# Fitting a nanobody to the Prp protease

The surface in question is a stretch of beta sheet, a neighbouring helix and the loop that follows that helix, with polar and charged side chains scattered among hydrophobic ones. It belongs to Prp, a ribosomal-processing cysteine protease from an unclassified Dehalobacter.

The target sequence: MIKVSVSNNGFSVHGHANFKPYGEDIVCSAVSAITQSIANGLYKFCDASYASHEGLLAVYVSNPDDCCKALLFSLRYGLQQIQKEFPEYLSLTEVWDCA

The starting nanobody: QVQLVESGGGLVQAGGSLRLSCAASGFTISNHDMRWYRQAPGKEREWVAAISSNGGTPYYADSVKGRFTISRDNAKNTVYLQMNSLKPEDTAVYYCNVDVFESFFDVYDYWGQGTQVTVSA

The two are predicted to dock like this:
């Protein structure tokens, strides 16, 4: 199972999908493609930093403006579409500050 | 400390209904996908249903679609599984499950102790 947290202050991605066959894990590939694309956007347009551990990628955004929030909402939307098709393999934790 | 406590299991005749509860503590369920799994004797644990954090969108395994309904009550910090039209094949221990981020870098997978559901022919 891939575990993702998304908020106005960034995202983190943990784990690996145990989708068969393992070497052709389409959920892992889809999540990697969208998270890498959004991370590059965050680096370009936001005050973003990242940390990488074994099996973890995290991107943190300091003082996010509307551009940063739009990128993170786009990530959330894309992950929800993947979850809709593969709900067993993708877990989302979402925290959105409406104030 | 994160805890999940399932309840509401029991013995029921085929065609009957049960409602399972999963009371959560140590975190707020509103921000998390909440999941039900089950494990029959001699079988692997299998996913049954999930309810998303945002908007409360439910998802179901094909074997339970149309018979089971997952829901949440954020005020009570509790997730429910309404099981209708029960079959002997639904006999299993049912587990509540969640992933909780304890820090930006650390996520842990938590399980309840389970509740037994037995469906007699």
């Amino acid at each position: 199972m891939i575990k993702v947290s998304v908020s106005n202050n960034g995202f983190s991605v943990h784990g690996h999908a145990n989708f068969k066959p393992y070497g052709e894990d389409i959920v892992c590939s889809a999540v990697s493609a969208i998270t890498q694309s959004i991370a590059n956007g965050l680096y370009k347009f936001c005050d973003a930093s990242y940390a990488s551990h074994e099996g973890l990628l995290a991107v943190y955004v300091s003082n996010p403006d509307d551009c940063c929030k739009a990128l993170l909402f786009s990530l959330r939307y894309g992950l929800q579409q993947i979850q809709k098709e593969f709900p067993e393999y993708l877990s989302l934790t979402e925290v959105w500050d409406c104030a | 400390q994160v805890q999940l406590v399932e309840s509401g299991g029991g013995l029921v005749q085929a065609g009957g209904s049960l409602r399972l509860s999963c009371a959560a503590s140590g975190f707020t369920i509103s921000n998390h996908d909440m999941r039900w799994y089950r494990q029959a004797p001699g079988k692997e644990r299998e996913w049954v249903a999930a309810i998303s954090s945002n908007g409360g969108t439910p998802y179901y395994a094909d074997s339970v679609k149309g018979r089971f309904t997952i829901s949440r009550d954020n005020a009570k910090n509790t997730v429910y599984l309404q099981m209708n039209s029960l079959k002997p094949e639904d006999t299993a221990v049912y587990y509540c499950n969640v992933d909780v981020f304890e820090s930006f870098f650390d996520v842990y997978d938590y399980w309840g102790q389970g509740t037994q559901v037995t469906v007699s022919a």

All structures and binding outcomes here come from computation, not from measurement. Residues are numbered sequentially along each chain, without an antibody scheme. Each mutant is made from the best design so far and compared with it. At first that is the starting nanobody, whose position on Prp cannot be modelled reliably.

## 1. What does Y59N do in CDR2?

Y59N is a poorer predicted binder than the start. It exchanges a broad aromatic ring for a short amide. Neither design settles convincingly on the target, so the loss cannot be traced to a contact.

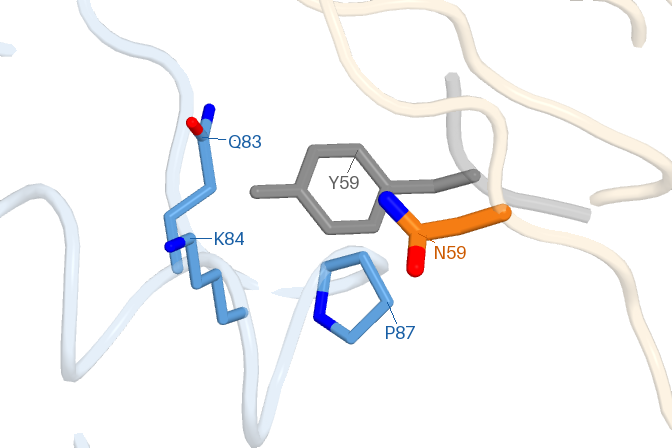
Y59N beside target Q83, K84 and P87, with the old side chain gray, the new one orange and the target's residues blue. In every panel, a dashed line is a polar contact in that particular model; the discussion ignores those that don't recur across predictions.

## 2. How do Y59R and D109N fare together?

The Y59R and D109N mutant is also a poorer predicted binder. It adds a positive charge to CDR2 and removes a negative one from CDR3. With two mutations and no dependable structure, neither can be singled out.

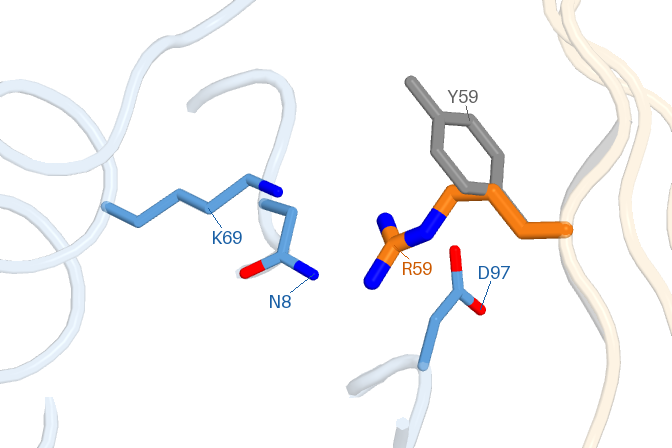
Y59R with target N8, K69 and D97, the old binder overlaid on the new pose.

## 3. What comes of F101Y in CDR3?

With F101Y, the nanobody is a poorer predicted binder. The ring stays and gains only a hydroxyl. Such a group can be costly to bury, but the placement is too uncertain to show whether that happens here.

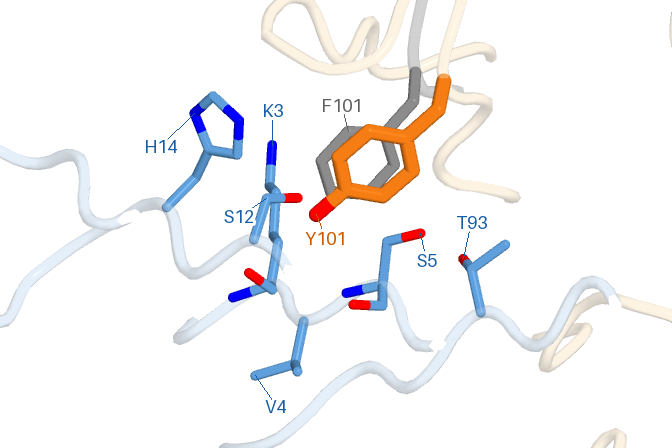
F101Y among target K3, V4, S5, S12, H14 and T93.

## 4. What about Y59V with D99E?

Combining Y59V and D99E gives a poorer predicted binder. The CDR2 ring becomes a small branched side chain, while the CDR3 acid grows by one carbon. No trustworthy contacts are available to separate their effects.

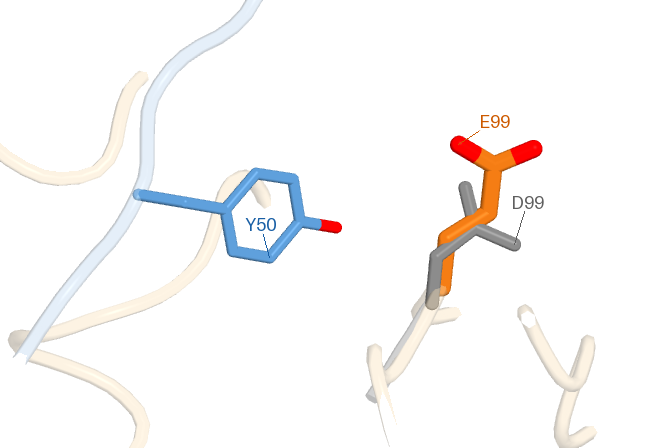
D99E with target Y50, the old binder overlaid on the new pose.

## 5. How does F101I compare?

F101I is a poorer predicted binder, again without a settled position. Isoleucine is hydrophobic but has no ring. Since tyrosine also falls short, this site may prefer a side chain that is both flat and nonpolar.

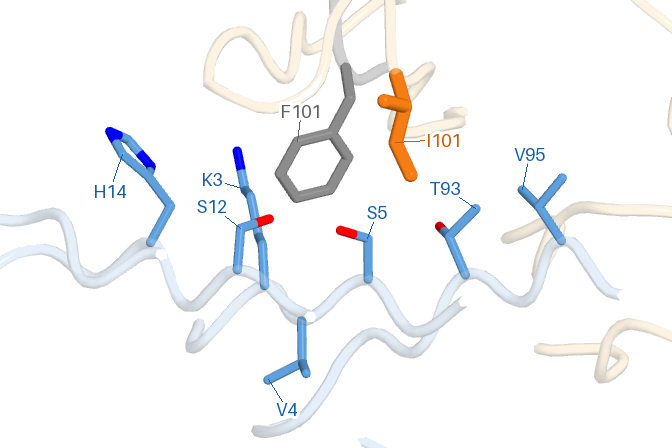
F101I among target K3, V4, S5, S12, H14, T93 and V95.

## 6. What happens with Y59F?

Y59F is neither a better nor a poorer predicted binder, so the start remains the best design so far. The placement is still uncertain, but losing just the hydroxyl is tolerated where asparagine is not, which suggests that the ring is the useful part.

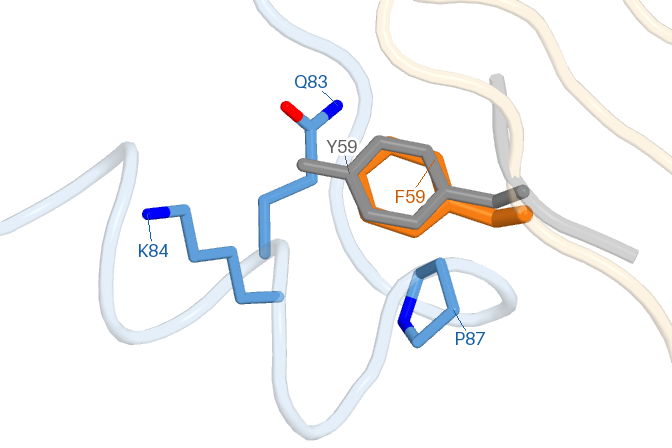
Y59F beside target Q83, K84 and P87.

## 7. What does V107K do in CDR3?

V107K yields a poorer predicted binder. A compact hydrophobic side chain becomes long and positively charged, and the modelled complex remains too doubtful to explain the result.

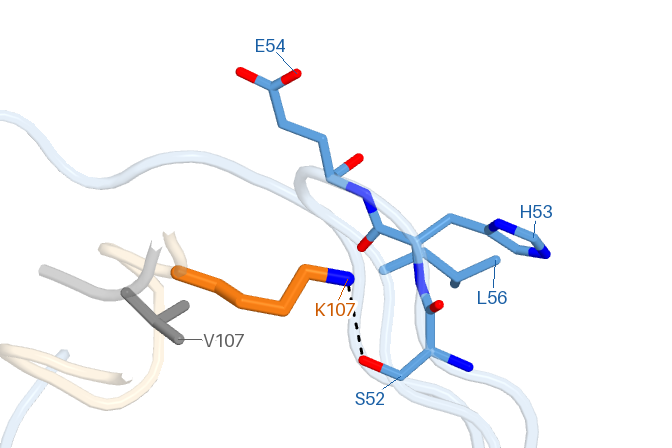
V107K with target S52, H53, E54 and L56, the old binder overlaid on the new pose.

## 8. What comes of D33Y in CDR1?

D33Y is a far better predicted binder and becomes the best design so far. For the first time, the nanobody takes a well-defined position on Prp. Its new tyrosine rests against target Q83, L90 and S91 and hydrogen bonds to the backbone of target P87. The likely advantage over a short, charged aspartate is that the ring covers the surface between helix and strand while its hydroxyl reaches the loop.

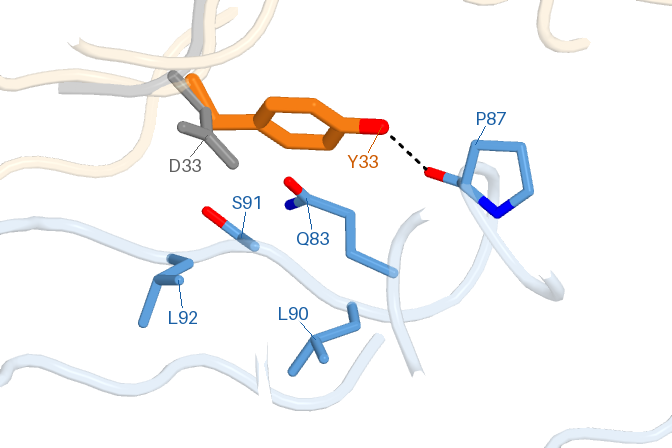
D33Y among target Q83, P87, L90, S91 and L92.

## 9. How does S52E fare in CDR2?

S52E is a comparable predicted binder to the D33Y design and is not kept. Serine only grazes target Q83, whereas glutamate lies against target Q80 and hydrogen bonds to it. Binder H32 also meets target T93. The cost of restraining and partly desolvating a flexible acid may cancel these gains.

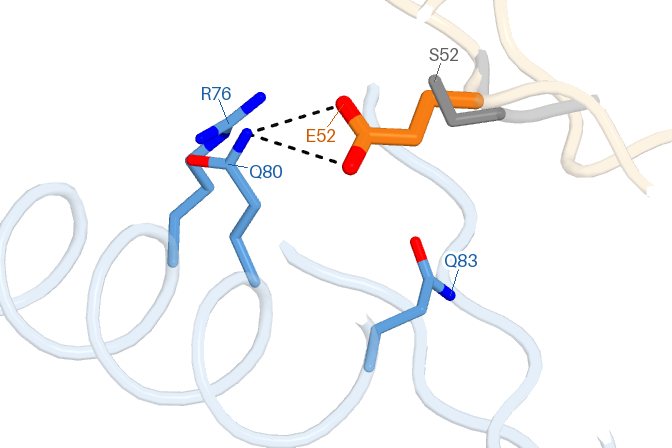
S52E near target R76, Q80 and Q83.

## 10. What happens with Y59G?

Y59G makes a poorer predicted binder. The tyrosine lies across target Q83, K84 and P87, while glycine keeps only a faint contact with P87. Binder Y33 now reaches P87 and binder T57 reaches K84, but these additions apparently cannot replace the surface that the ring covers.

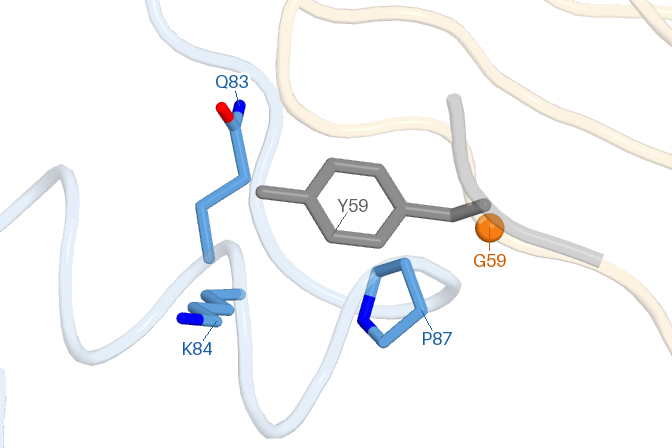
Y59G beside target Q83, K84 and P87.

## 11. What does D106T do in CDR3?

As a predicted binder, D106T is about level with the best design so far, and aspartate stays. Both side chains merely brush target H14, so the charge at this peripheral position seems to matter little.

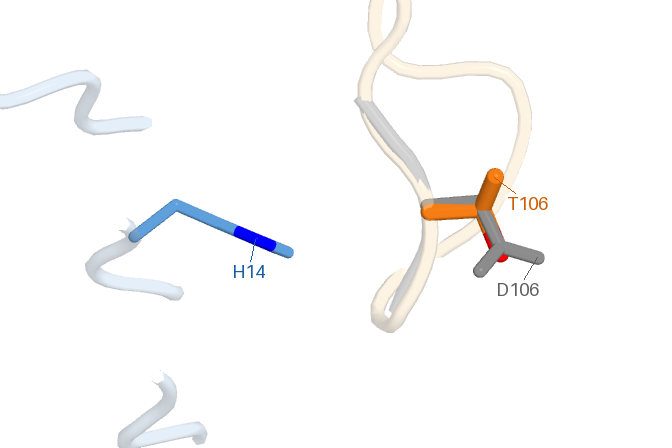
D106T next to target H14.

## 12. What about G55D in CDR2?

G55D is a better predicted binder and is carried forward with D33Y. Glycine has no consistent contact with Prp, and the aspartate only skims target Q80. More changes elsewhere: binder S53 hydrogen bonds to the backbone of target L92 and leans on target E94, while binder H32 meets target T93. The benefit may be indirect, with aspartate favouring a loop shape that seats its neighbours more closely.

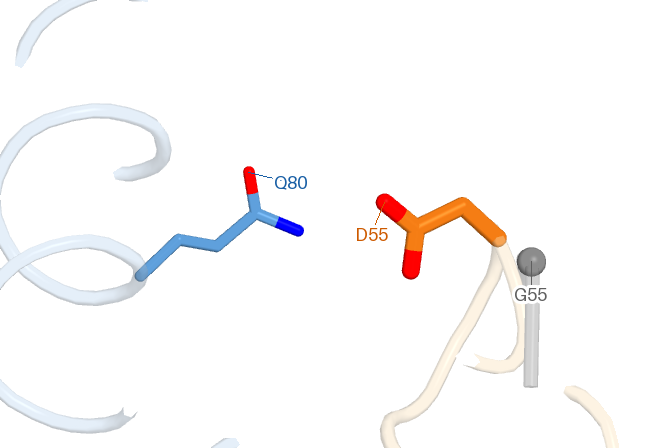
G55D next to target Q80.

## 13. How do F104L and F105E fare together?

Together, F104L and F105E produce a better predicted binder, and both join the best design so far. Binder F104 sits against target F11, A58, V59 and Y60, with a backbone hydrogen bond to target S12. Leucine keeps that bond, contacts F11, S12 and Y60, and adds a backbone hydrogen bond to target H14.

Next door, F105 has its own backbone bond to H14 and touches target A51, L56 and A58. Glutamate instead lies along L56 and Y60 and hydrogen bonds to Y60. Binder R35 also gains a hydrogen bond to target S91. Shedding two bulky rings may let CDR3 fit the sheet more comfortably, but neither mutation is tested alone, so the credit belongs to the pair.

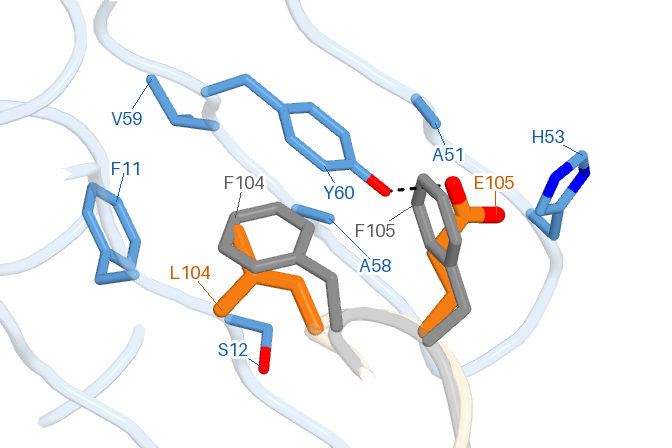
F104L and F105E with target F11, S12, A51, H53, A58, V59 and Y60.

## 14. What comes of V107R?

V107R is a far poorer predicted binder. Valine nestles against target K3 and H14, but with arginine the nanobody no longer has a reliable placement. A long positive side chain probably crowds this spot and repels K3, a reading that also fits the earlier loss with lysine.

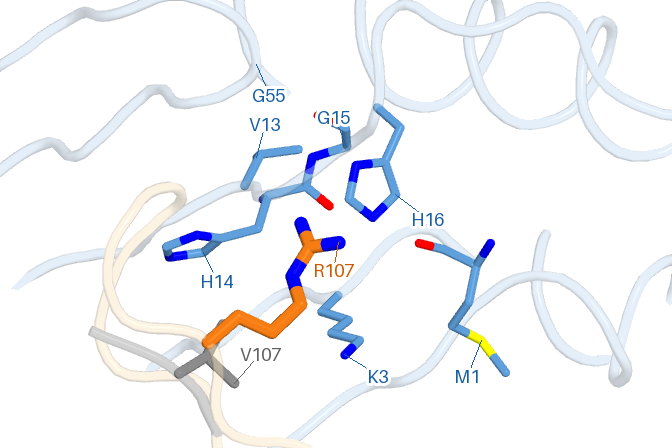
V107R overlaid on the earlier design's pose, with target residues including M1, K3 and H14.

## 15. How does S52L compare?

The S52L mutant is a poorer predicted binder. Leucine presses against target Q80 and Q83, where serine hardly reaches Q83. However, binder Y59 loses its own contact with Q83, and binder R35 loses its hydrogen bond to target S91. Since glutamate is tolerated here, the trouble may be branched, nonpolar bulk beside the glutamines more than size alone.

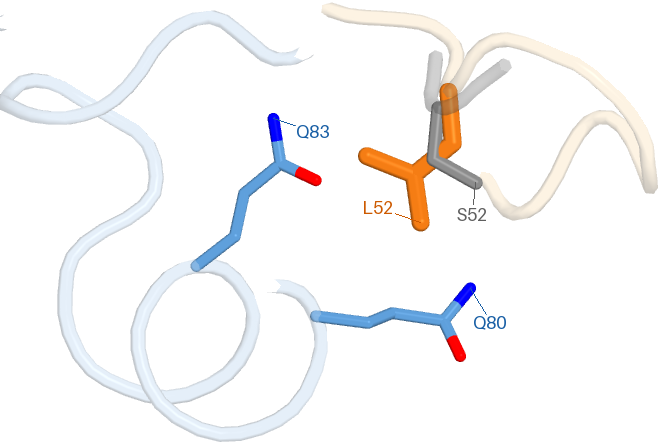
S52L beside target Q80 and Q83.

## 16. What happens with Y33D?

Y33D, which restores the original residue, is a far poorer predicted binder. Aspartate hydrogen bonds to target Q83 and the backbone of target L92, but gives up the tyrosine's hold on P87, L90 and S91. Binder N54 gains hydrogen bonds to target R76 and Q80, while binder N31 and S53 lose theirs to target E94 and binder H32 leaves target T93. The ring appears to keep CDR1 and CDR2 aligned with that strand.

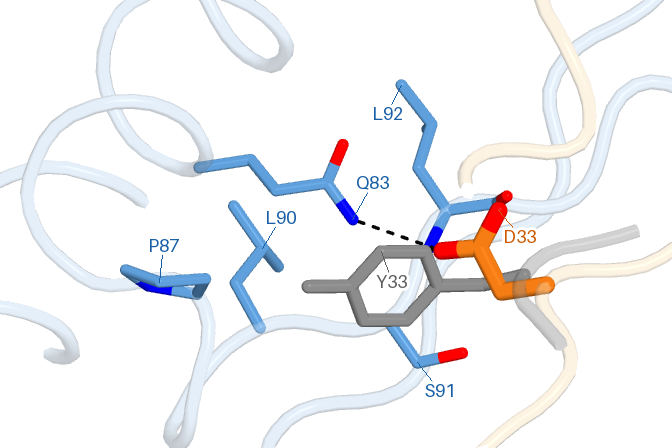
Y33D among target Q83, P87, L90, S91 and L92.

## The final design

The best design overall is mutant 13, carrying D33Y, G55D, F104L and F105E. It is a far better predicted binder than the start, with a confidently modelled interface.

Its sequence: QVQLVESGGGLVQAGGSLRLSCAASGFTISNHYMRWYRQAPGKEREWVAAISSNDGTPYYADSVKGRFTISRDNAKNTVYLQMNSLKPEDTAVYYCNVDVFESLEDVYDYWGQGTQVTVSA

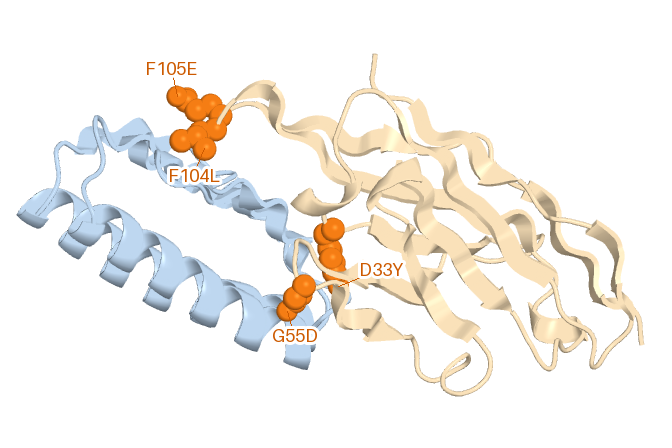
The whole final complex, with Prp pale blue, the nanobody pale orange and side chains that differ from the start as orange spheres.

## What Prp wants from a binder

At the target's helix and following loop, the predictions favour aromatic rings. Tyrosine at binder position 33 has the strongest support, since adding it brings a large gain and removing it a large loss. Position 59 also prefers a ring, which covers target Q83, K84 and P87. Framework W47, never varied, lies against target P87 and E88.

Along the strands, the modelled interface uses hydrogen bonds involving backbone: binder N31 to target E94, binder S53 to target L92, and binder L104 to target S12 and H14. The predictions favour L104 and E105 as a pair, along with nonpolar F101 and V107 against target K3 and H14. Nearby, binder D99 forms a salt bridge with K3 and, like binder R35, hydrogen bonds to target S91. In CDR2, serine suffices at 52, and aspartate is preferred to glycine at 55, where it hydrogen bonds to target Q80 in the final model.

The predictions argue against aspartate at binder position 33, leucine at 52, losing the ring at 59, tyrosine or isoleucine at 101, and long positive side chains at 107. They favour side chains that fit their own patch of Prp while leaving their neighbours' contacts in place.